Scientist: How does a nanobody grip helices where greasy leucines sit among charged side chains? The target is a DtxR family transcriptional regulator from Tissierellia.

Target: MSKSESQEMYLKTILLLRLGNQTSRSVDVANELGYSKASVSRAVSLLKGEKLIEVVEGGEIVFTNKGKEKALSVLERYKVLVKILKKLGLDDEEADEEACKLEHVIGDELYAKLKEFSEREDG

Starting nanobody: QVQLVESGGGLVRTGGSLRLSCAASGSISRFSFAKWYRQAPGLQREWIATIARRGTPLYASSVEGRFTGSRENEETVYLYLNNLEPEDTAVYYCEVFLKVELKNYWGQGTQVTVSS

Predicted starting complex, target first:
């Protein structure tokens, strides 16, 4: 997994924890991903150094504007991919797993076409 | 649609044990993390445990060492209540987050009553 893909995975995970009303501290991220606390702590330090997140009192991770935009962009790709994959017959587990693989690697032009495709079939 | 059913509550004596279950039902159910809460009469709902998809569960200090959460399959989450005390009397709720829908689901709760 490239550095950029890894960062996107962490940002999306932090966002998902927050959307689910779960605390988003390093330990929460580690537990969600199944990674060591040390690995997650290092990743959090890198995201902070790039001004994508901040860590506030109590260890809670919060987004900067830049970080939130990046996290939302990855989440949007995930949602579009899940919708399409489920329409193709994948169950929730399969759609989640495959969307997580694809969301980081598909190009912008392909993504735009996939998004348009998913919106046409809402009717 | 996901429906959650808590079960396993009941009346036990001080020092007793119970196993609570939070089972998902419906056509499709995959959740990222599950949380247990409890609410005693006249009090605010209290977080007591978080069981992530992976990793070690987290507990509130009030129950750490006595309660154990586990995730034994993809649709059922358990909370083992040991060394129960009258102050543990409450309705116990589970909450899950379904990642593919970005939505939280709650059960209706199961009553735990601990007598002296």
């Amino acid at each position: 997994m490239s550095k950029s893909e890894s960062q996107e995975m962490y940002l999306k995970t932090i966002l998902l924890l927050r959307l689910g009303n779960q605390t988003s501290r390093s330990v929460d991220v580690a537990n969600e991903l199944g990674y060591s606390k040390a690995s997650v702590s290092r990743a959090v330090s890198l995201l902070k150094g790039e001004k994508l997140i901040e860590v506030v009192e109590g260890g809670e991770i919060v987004f900067t504007n830049k970080g939130k935009e990046k996290a939302l962009s990855v989440l949007e790709r995930y949602k579009v991919l899940v919708k399409i994959l489920k329409k193709l017959g994948l169950d929730d587990e399969e759609a989640d797993e495959e969307a997580c693989k694809l969301e980081h690697v598909i190009g912008d032009e392909l993504y735009a076409k996939l998004k348009e495709f998913s919106e046409r079939e809402d009717g | 649609q996901v429906q959650l059913v808590e079960s396993g509550g009941g009346l036990v004596r001080t020092g007793g044990s119970l196993r609570l279950s939070c089972a998902a039902s419906g056509s499709i159910s995959r959740f990222s993390f599950a949380k247990w809460y409890r609410q005693a009469p006249g009090l605010q709902r209290e977080w007591i445990a978080t069981i992530a998809r992976r990793g070690t569960p987290l507990y509130a200090s009030s129950v750490e060492g006595r309660f154990t959460g586990s995730r034994e399959n993809e649709e059922t989450v358990y909370l083992y209540l040991n060394n129960l005390e009258p102050e543990d009397t409450a309705v116990y709720y589970c909450e899950v987050f379904l990642k593919v829908e970005l939505k939280n689901y709650w059960g209706q709760g199961t009553q735990v009553t601990v007598s002296s």

Colleague: It must cover nonpolar surface without leaving buried polar groups unpaired. Every structure and binding outcome here is computed, not measured. Numbering is sequential along each chain, not an antibody scheme. Replaced residues are always the binder's, and the partners they touch are the target's.

Scientist: Take arginine in place of Ser32, tryptophan in place of Lys99 and phenylalanine in place of Leu102. Ser32 hydrogen-bonds to Glu32, Lys99 salt-bridges to Asp96, and Leu102 touches Leu75 and Lys79. What happens to engagement?

Colleague: It is predicted to weaken. No reliable pose emerges, so blaming added bulk or the missing lysine charge is guesswork.

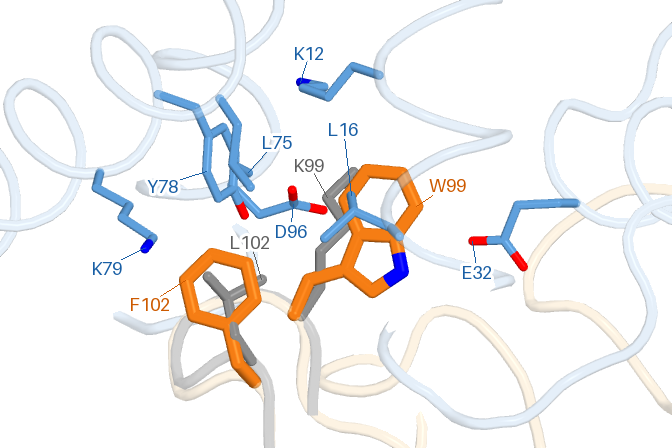
Tryptophan in place of Lys99 and phenylalanine in place of Leu102 near target Leu75 and Asp96, with old side chains gray, new ones orange and target residues blue. In every panel, a dashed line is a polar contact in that particular model; the text counts only contacts that most of the models share.

Scientist: Arg54 hydrogen-bonds to the backbone of Asn31 and Glu32, and Asn104 to that of Gly20. With isoleucine in place of Arg54 and tyrosine in place of Asn104, is binding more or less avid?

Colleague: Far less, the prediction suggests. The pose is uncertain, but those backbone bonds may matter.

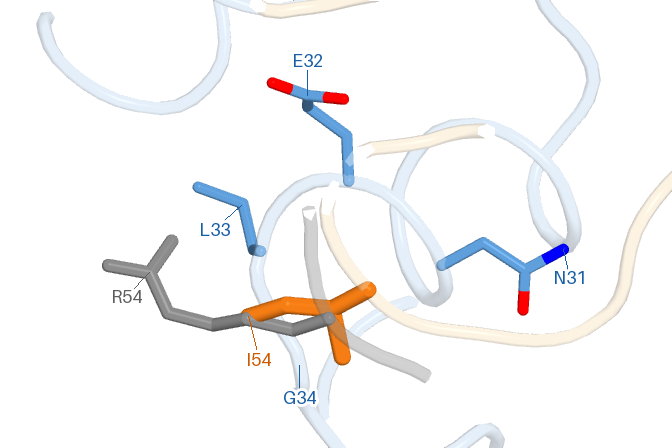
Isoleucine in place of Arg54, near target Asn31 and Glu32.

Scientist: Do asparagine in place of Ser32, isoleucine in place of Arg54 and serine in place of Thr56, whose backbone bonds to Asn31, improve or spoil binding?

Colleague: They spoil it in the model. Binder Asn32 still bonds to Glu32, but Ile54 and Ser56 only graze the target, probably loosening CDR2.

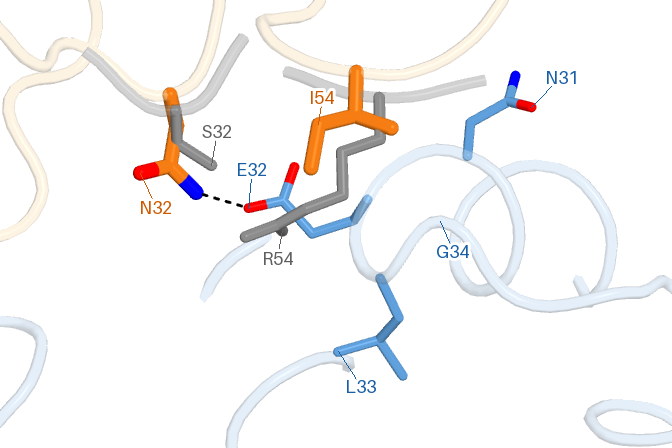
Isoleucine in place of Arg54 and asparagine in place of Ser32, near target Asn31 and Glu32.

Scientist: Phe33 rests against Leu17, Gly20 and Gln22. Does a variant with tyrosine in place of Phe33 and isoleucine in place of Leu102 bind more tightly than the start?

Colleague: No, predicted binding is essentially unchanged, so the start stays. Tyr33 bonds to Gly20's backbone and Ile102 adds Leu16 and Leu19, perhaps offset by binder Arg54 losing its bond to Asn31.

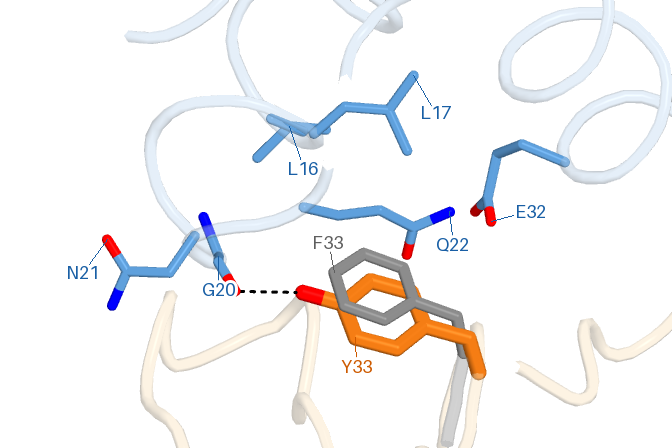
Tyrosine in place of Phe33, near target Gly20 and Gln22.

Scientist: Val100 touches Val82, Asp92 and Asp96. Rank phenylalanine in place of Ser32, plus threonine in place of Val100, against the start.

Colleague: The variant is predicted stronger and becomes the best design so far. Phe32 trades a hydrogen bond for packing against Thr13, Leu16, Leu17 and Glu32, while Thr100 retains Val82 and Asp96. Covering the leucines plausibly helps, though either replacement could contribute.

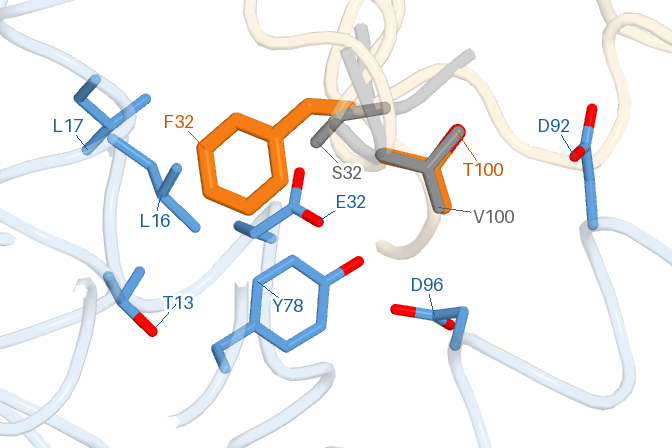
Threonine in place of Val100 and phenylalanine in place of Ser32, near target Leu16, Leu17 and Asp96.

Scientist: Gly55 only brushes Asn31. If I skip tyrosine in place of Phe32 with lysine in place of Gly55, do I miss a better binder?

Colleague: No, predicted binding falls sharply, with no dependable pose. The hydroxyl may be costly to bury, or lysine may not suit the loop.

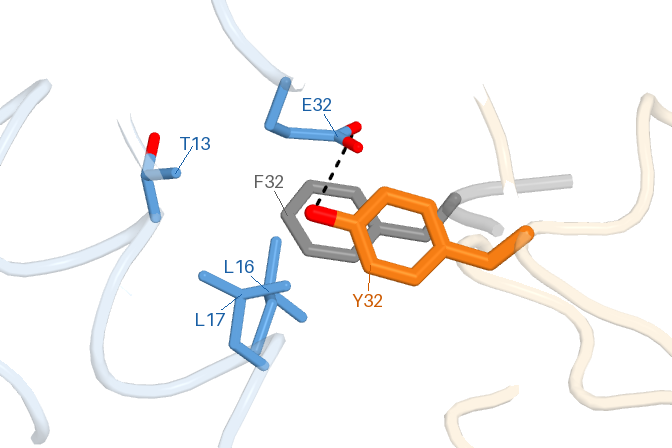
Tyrosine in place of Phe32, near target Leu16 and Leu17.

Scientist: Arg30 now salt-bridges to Asp96, and Leu58 skims Asp28. What follows from lysine in place of Arg30, valine in place of Phe32 and methionine in place of Leu58?

Colleague: Much weaker engagement is expected. Lys30 lacks the salt bridge, Met58 stays peripheral, and Val32 hardly reaches Leu16, probably being too short.

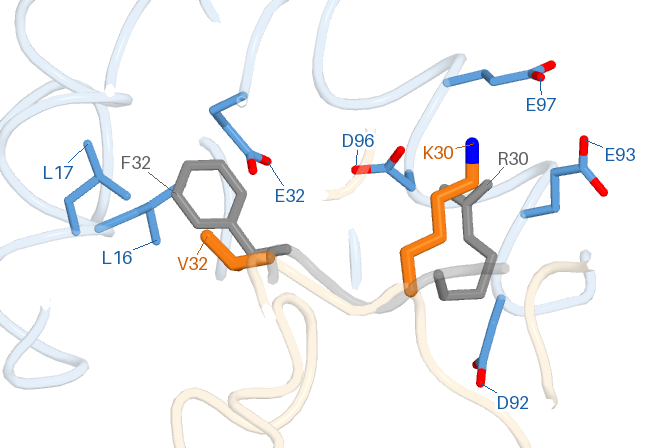
Lysine in place of Arg30 and valine in place of Phe32, near target Leu16 and Asp96.

Scientist: Phe97 covers Leu16, Leu19 and Gly20. Is binding more or less avid with glycine in place of Phe32 and tyrosine in place of Phe97?

Colleague: Far less, as modelled. Without a trustworthy pose, I can only suspect disrupted nonpolar packing.

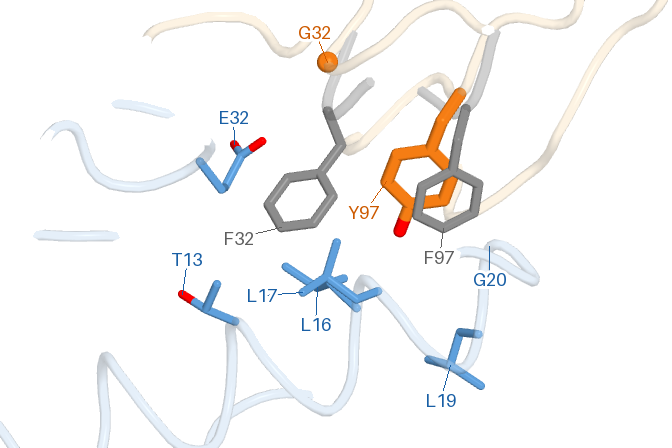
Glycine in place of Phe32 and tyrosine in place of Phe97, overlaid on the earlier pose near target Leu16 and Leu19.

Scientist: Ile28 has no steady partner. Do valine in place of Ile28, serine in place of Arg30 and proline in place of Thr56 help or hurt?

Colleague: They improve predicted binding, and all carry forward. Ser30 gives up arginine's contacts, but binder Ser27 and the Val28 backbone bond to Asp92. Pro56 keeps the backbone bond to Asn31, and binder Gly55 adds another. Proline may steady that loop.

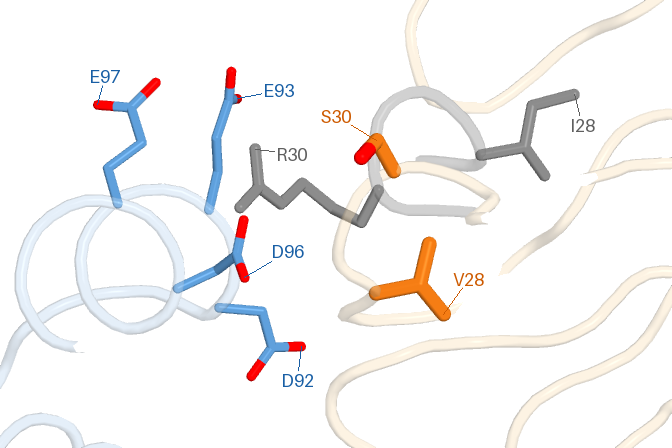
Serine in place of Arg30 and valine in place of Ile28, near target Asp92 and Asp96.

Scientist: Phe31 lacks steady contact, Phe33 touches Gly20 and Gln22, and Arg53 engages Glu32 and Asp96. Is binding tighter with isoleucine in place of both Phe31 and Phe33, and histidine in place of Arg53?

Colleague: Yes, by prediction, and all three stay. Ile31 remains unengaged, Ile33 picks up Leu17 as binder Phe32 releases it, and His53 bonds to Glu32. Binder Ser30 takes over bonding to Asp92. A better fit may outweigh the lost salt bridge to Asp96.

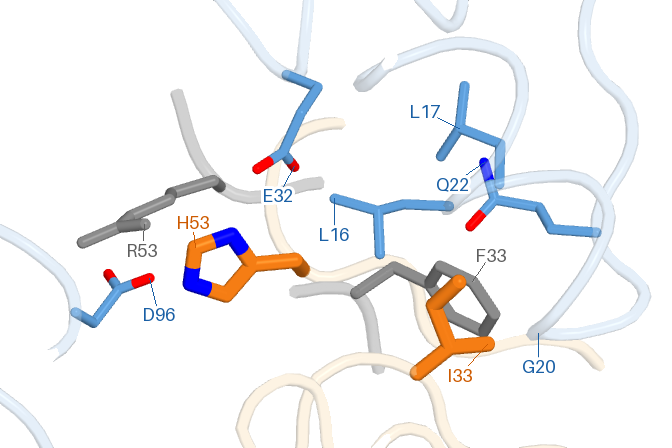
Isoleucine in place of Phe33 and histidine in place of Arg53, near target Leu17 and Glu32.

Scientist: Leu102 touches Leu75 and Lys79, and Asn104 now bonds to Leu19's backbone. How do valine in place of Leu102 and histidine in place of Asn104 rank against the best design so far?

Colleague: The variant is computed to be stronger and takes over. Those contacts persist, and His104 also lies against Gly20, suggesting that its ring usefully combines packing with hydrogen bonding.

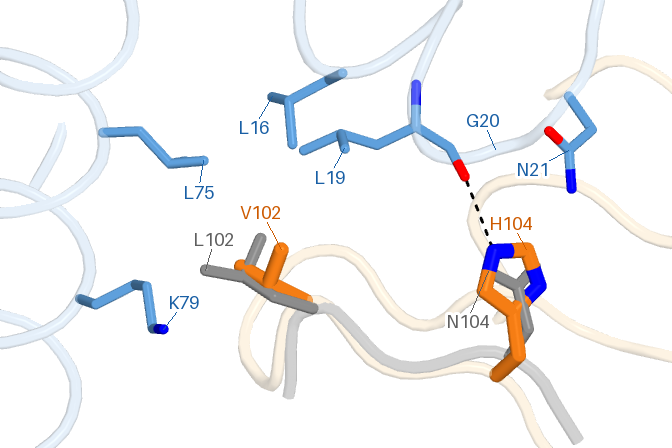
Valine in place of Leu102 and histidine in place of Asn104, near target Leu19, Gly20 and Leu75.

Scientist: Ser29 grazes Lys86 and Asp92, as Gly55 does Asn31. Would dropping alanine in place of Ser29 with leucine in place of Gly55 forfeit anything?

Colleague: No, modelled binding declines steeply. Ala29 changes little and Leu55 gains packing against Gln22, Asp28 and Asn31, so the contacts don't readily explain it. Perhaps the loop needs glycine's backbone freedom.

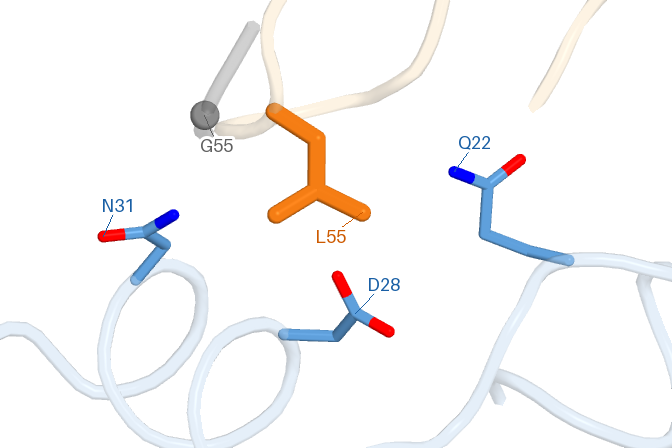
Leucine in place of Gly55, near target Gln22, Asp28 and Asn31.

Scientist: Lys99 lies against Leu16 and Tyr78 and pairs with Asp96, despite target Lys12 nearby. Predict the effect of arginine in place of Ser29 and threonine in place of Lys99.

Colleague: Expect much weaker engagement. Arg29 salt-bridges to Asp92, but binder Ser30 loses its bonds there, and Thr99 keeps only Tyr78. The new ion pair apparently cannot compensate.

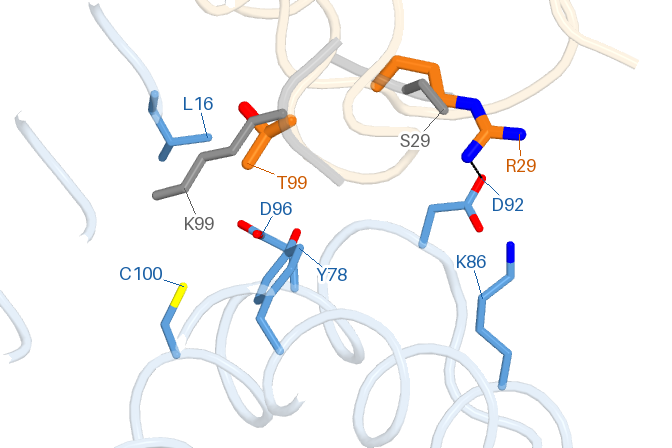
Threonine in place of Lys99 and arginine in place of Ser29, near target Tyr78, Asp92 and Asp96.

Scientist: Lys35 bonds to Asn21's backbone, and Phe32 touches Leu16 and Glu32. Is binding more or less avid with aspartate in place of both Ser29 and Lys35, and tyrosine in place of Phe32?

Colleague: Far less, by prediction, and the pose is unresolved. Target Asp92 might repel Asp29, or the hydroxyl might again fit poorly.

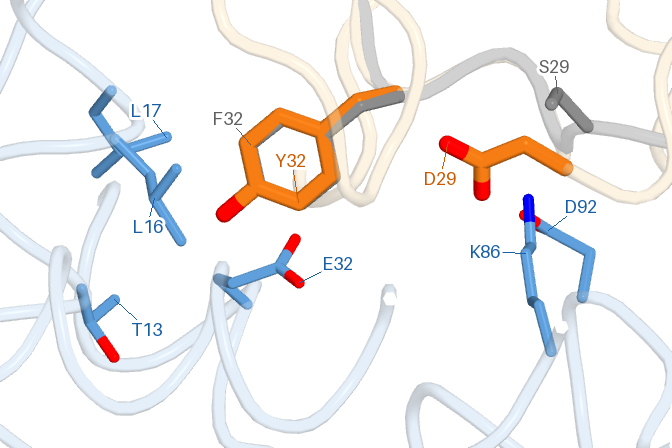
Tyrosine in place of Phe32 and aspartate in place of Ser29, overlaid on the earlier pose near target Leu16 and Asp92.

Scientist: Ser30 bonds to Asp92, Leu58 skims Thr23, and His104 bonds to Leu19. Do arginine in place of Ser30, serine in place of Leu58 and phenylalanine in place of His104 improve or spoil binding?

Colleague: Neither, in the model, so none is kept. Arg30 salt-bridges to Asp92 and Asp96, Ser58 sits free, and Phe104 covers Leu19 and Gly20 without the hydrogen bond. Gains and losses may cancel.

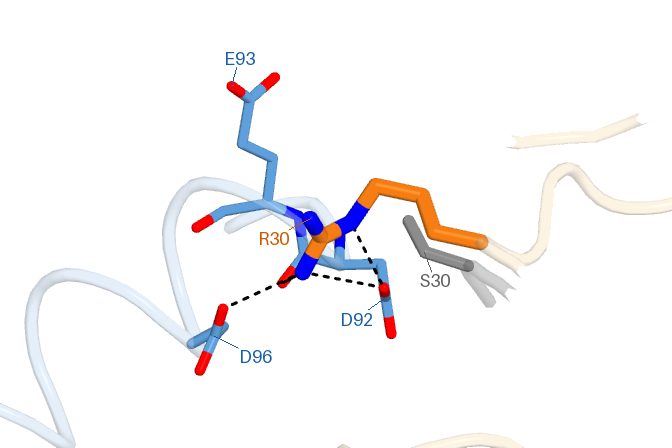
Arginine in place of Ser30, near target Asp92 and Asp96.

Scientist: Thr100 now bonds to Lys86 and Asp92. I'm tempted to omit alanine in place of Ser30, leucine in place of Gly55 and isoleucine in place of Thr100. Would I miss a better binder?

Colleague: No, predicted binding is far weaker. Ala30 disengages, Ile100 packs without hydrogen bonds, and Leu55 again meets Gln22, Asp28 and Asn31. Losing either hydroxyl or the glycine could be responsible.

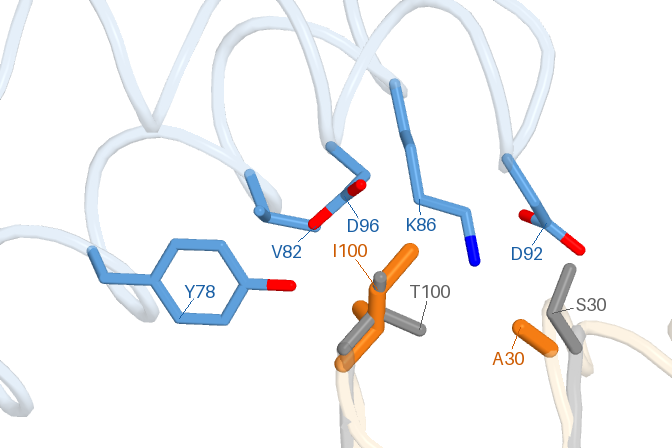
Isoleucine in place of Thr100 and alanine in place of Ser30, near target Lys86 and Asp92.

Scientist: Which design is best overall?

Colleague: The variant that introduced binder Val102 and His104. It is predicted to bind far better than the start, with a confidently modelled interface.

Its sequence: QVQLVESGGGLVRTGGSLRLSCAASGSVSSIFIAKWYRQAPGLQREWIATIAHRGPPLYASSVEGRFTGSRENEETVYLYLNNLEPEDTAVYYCEVFLKTEVKHYWGQGTQVTVSS

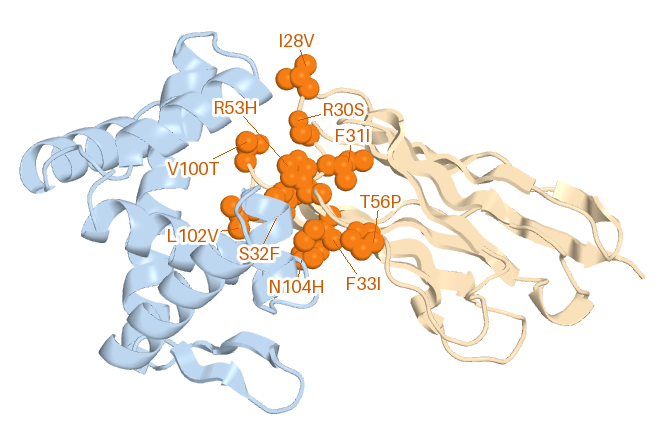
The final complex, with the target pale blue, the binder pale orange and side chains that differ from the start as orange spheres.

Scientist: What does this target want from a binder?

Colleague: Replacements came in groups, so individual roles are inferred. The predictions favor nonpolar binder Phe32, Ile33 and Phe97 over the target's stretch from Leu16 to Gly20, with Val102 against Leu75. Around these they favor polar binder residues: Ser30 and Thr100 for Asp92, Lys99 for Asp96, His53 and Arg54 for Glu32, and Lys35 and His104 for the target's backbone.

They disfavor variants that shrink binder Phe32 or give it a hydroxyl, or that replace binder Arg54, Gly55 or Lys99. An added salt bridge or extra packing does not guarantee stronger predicted binding.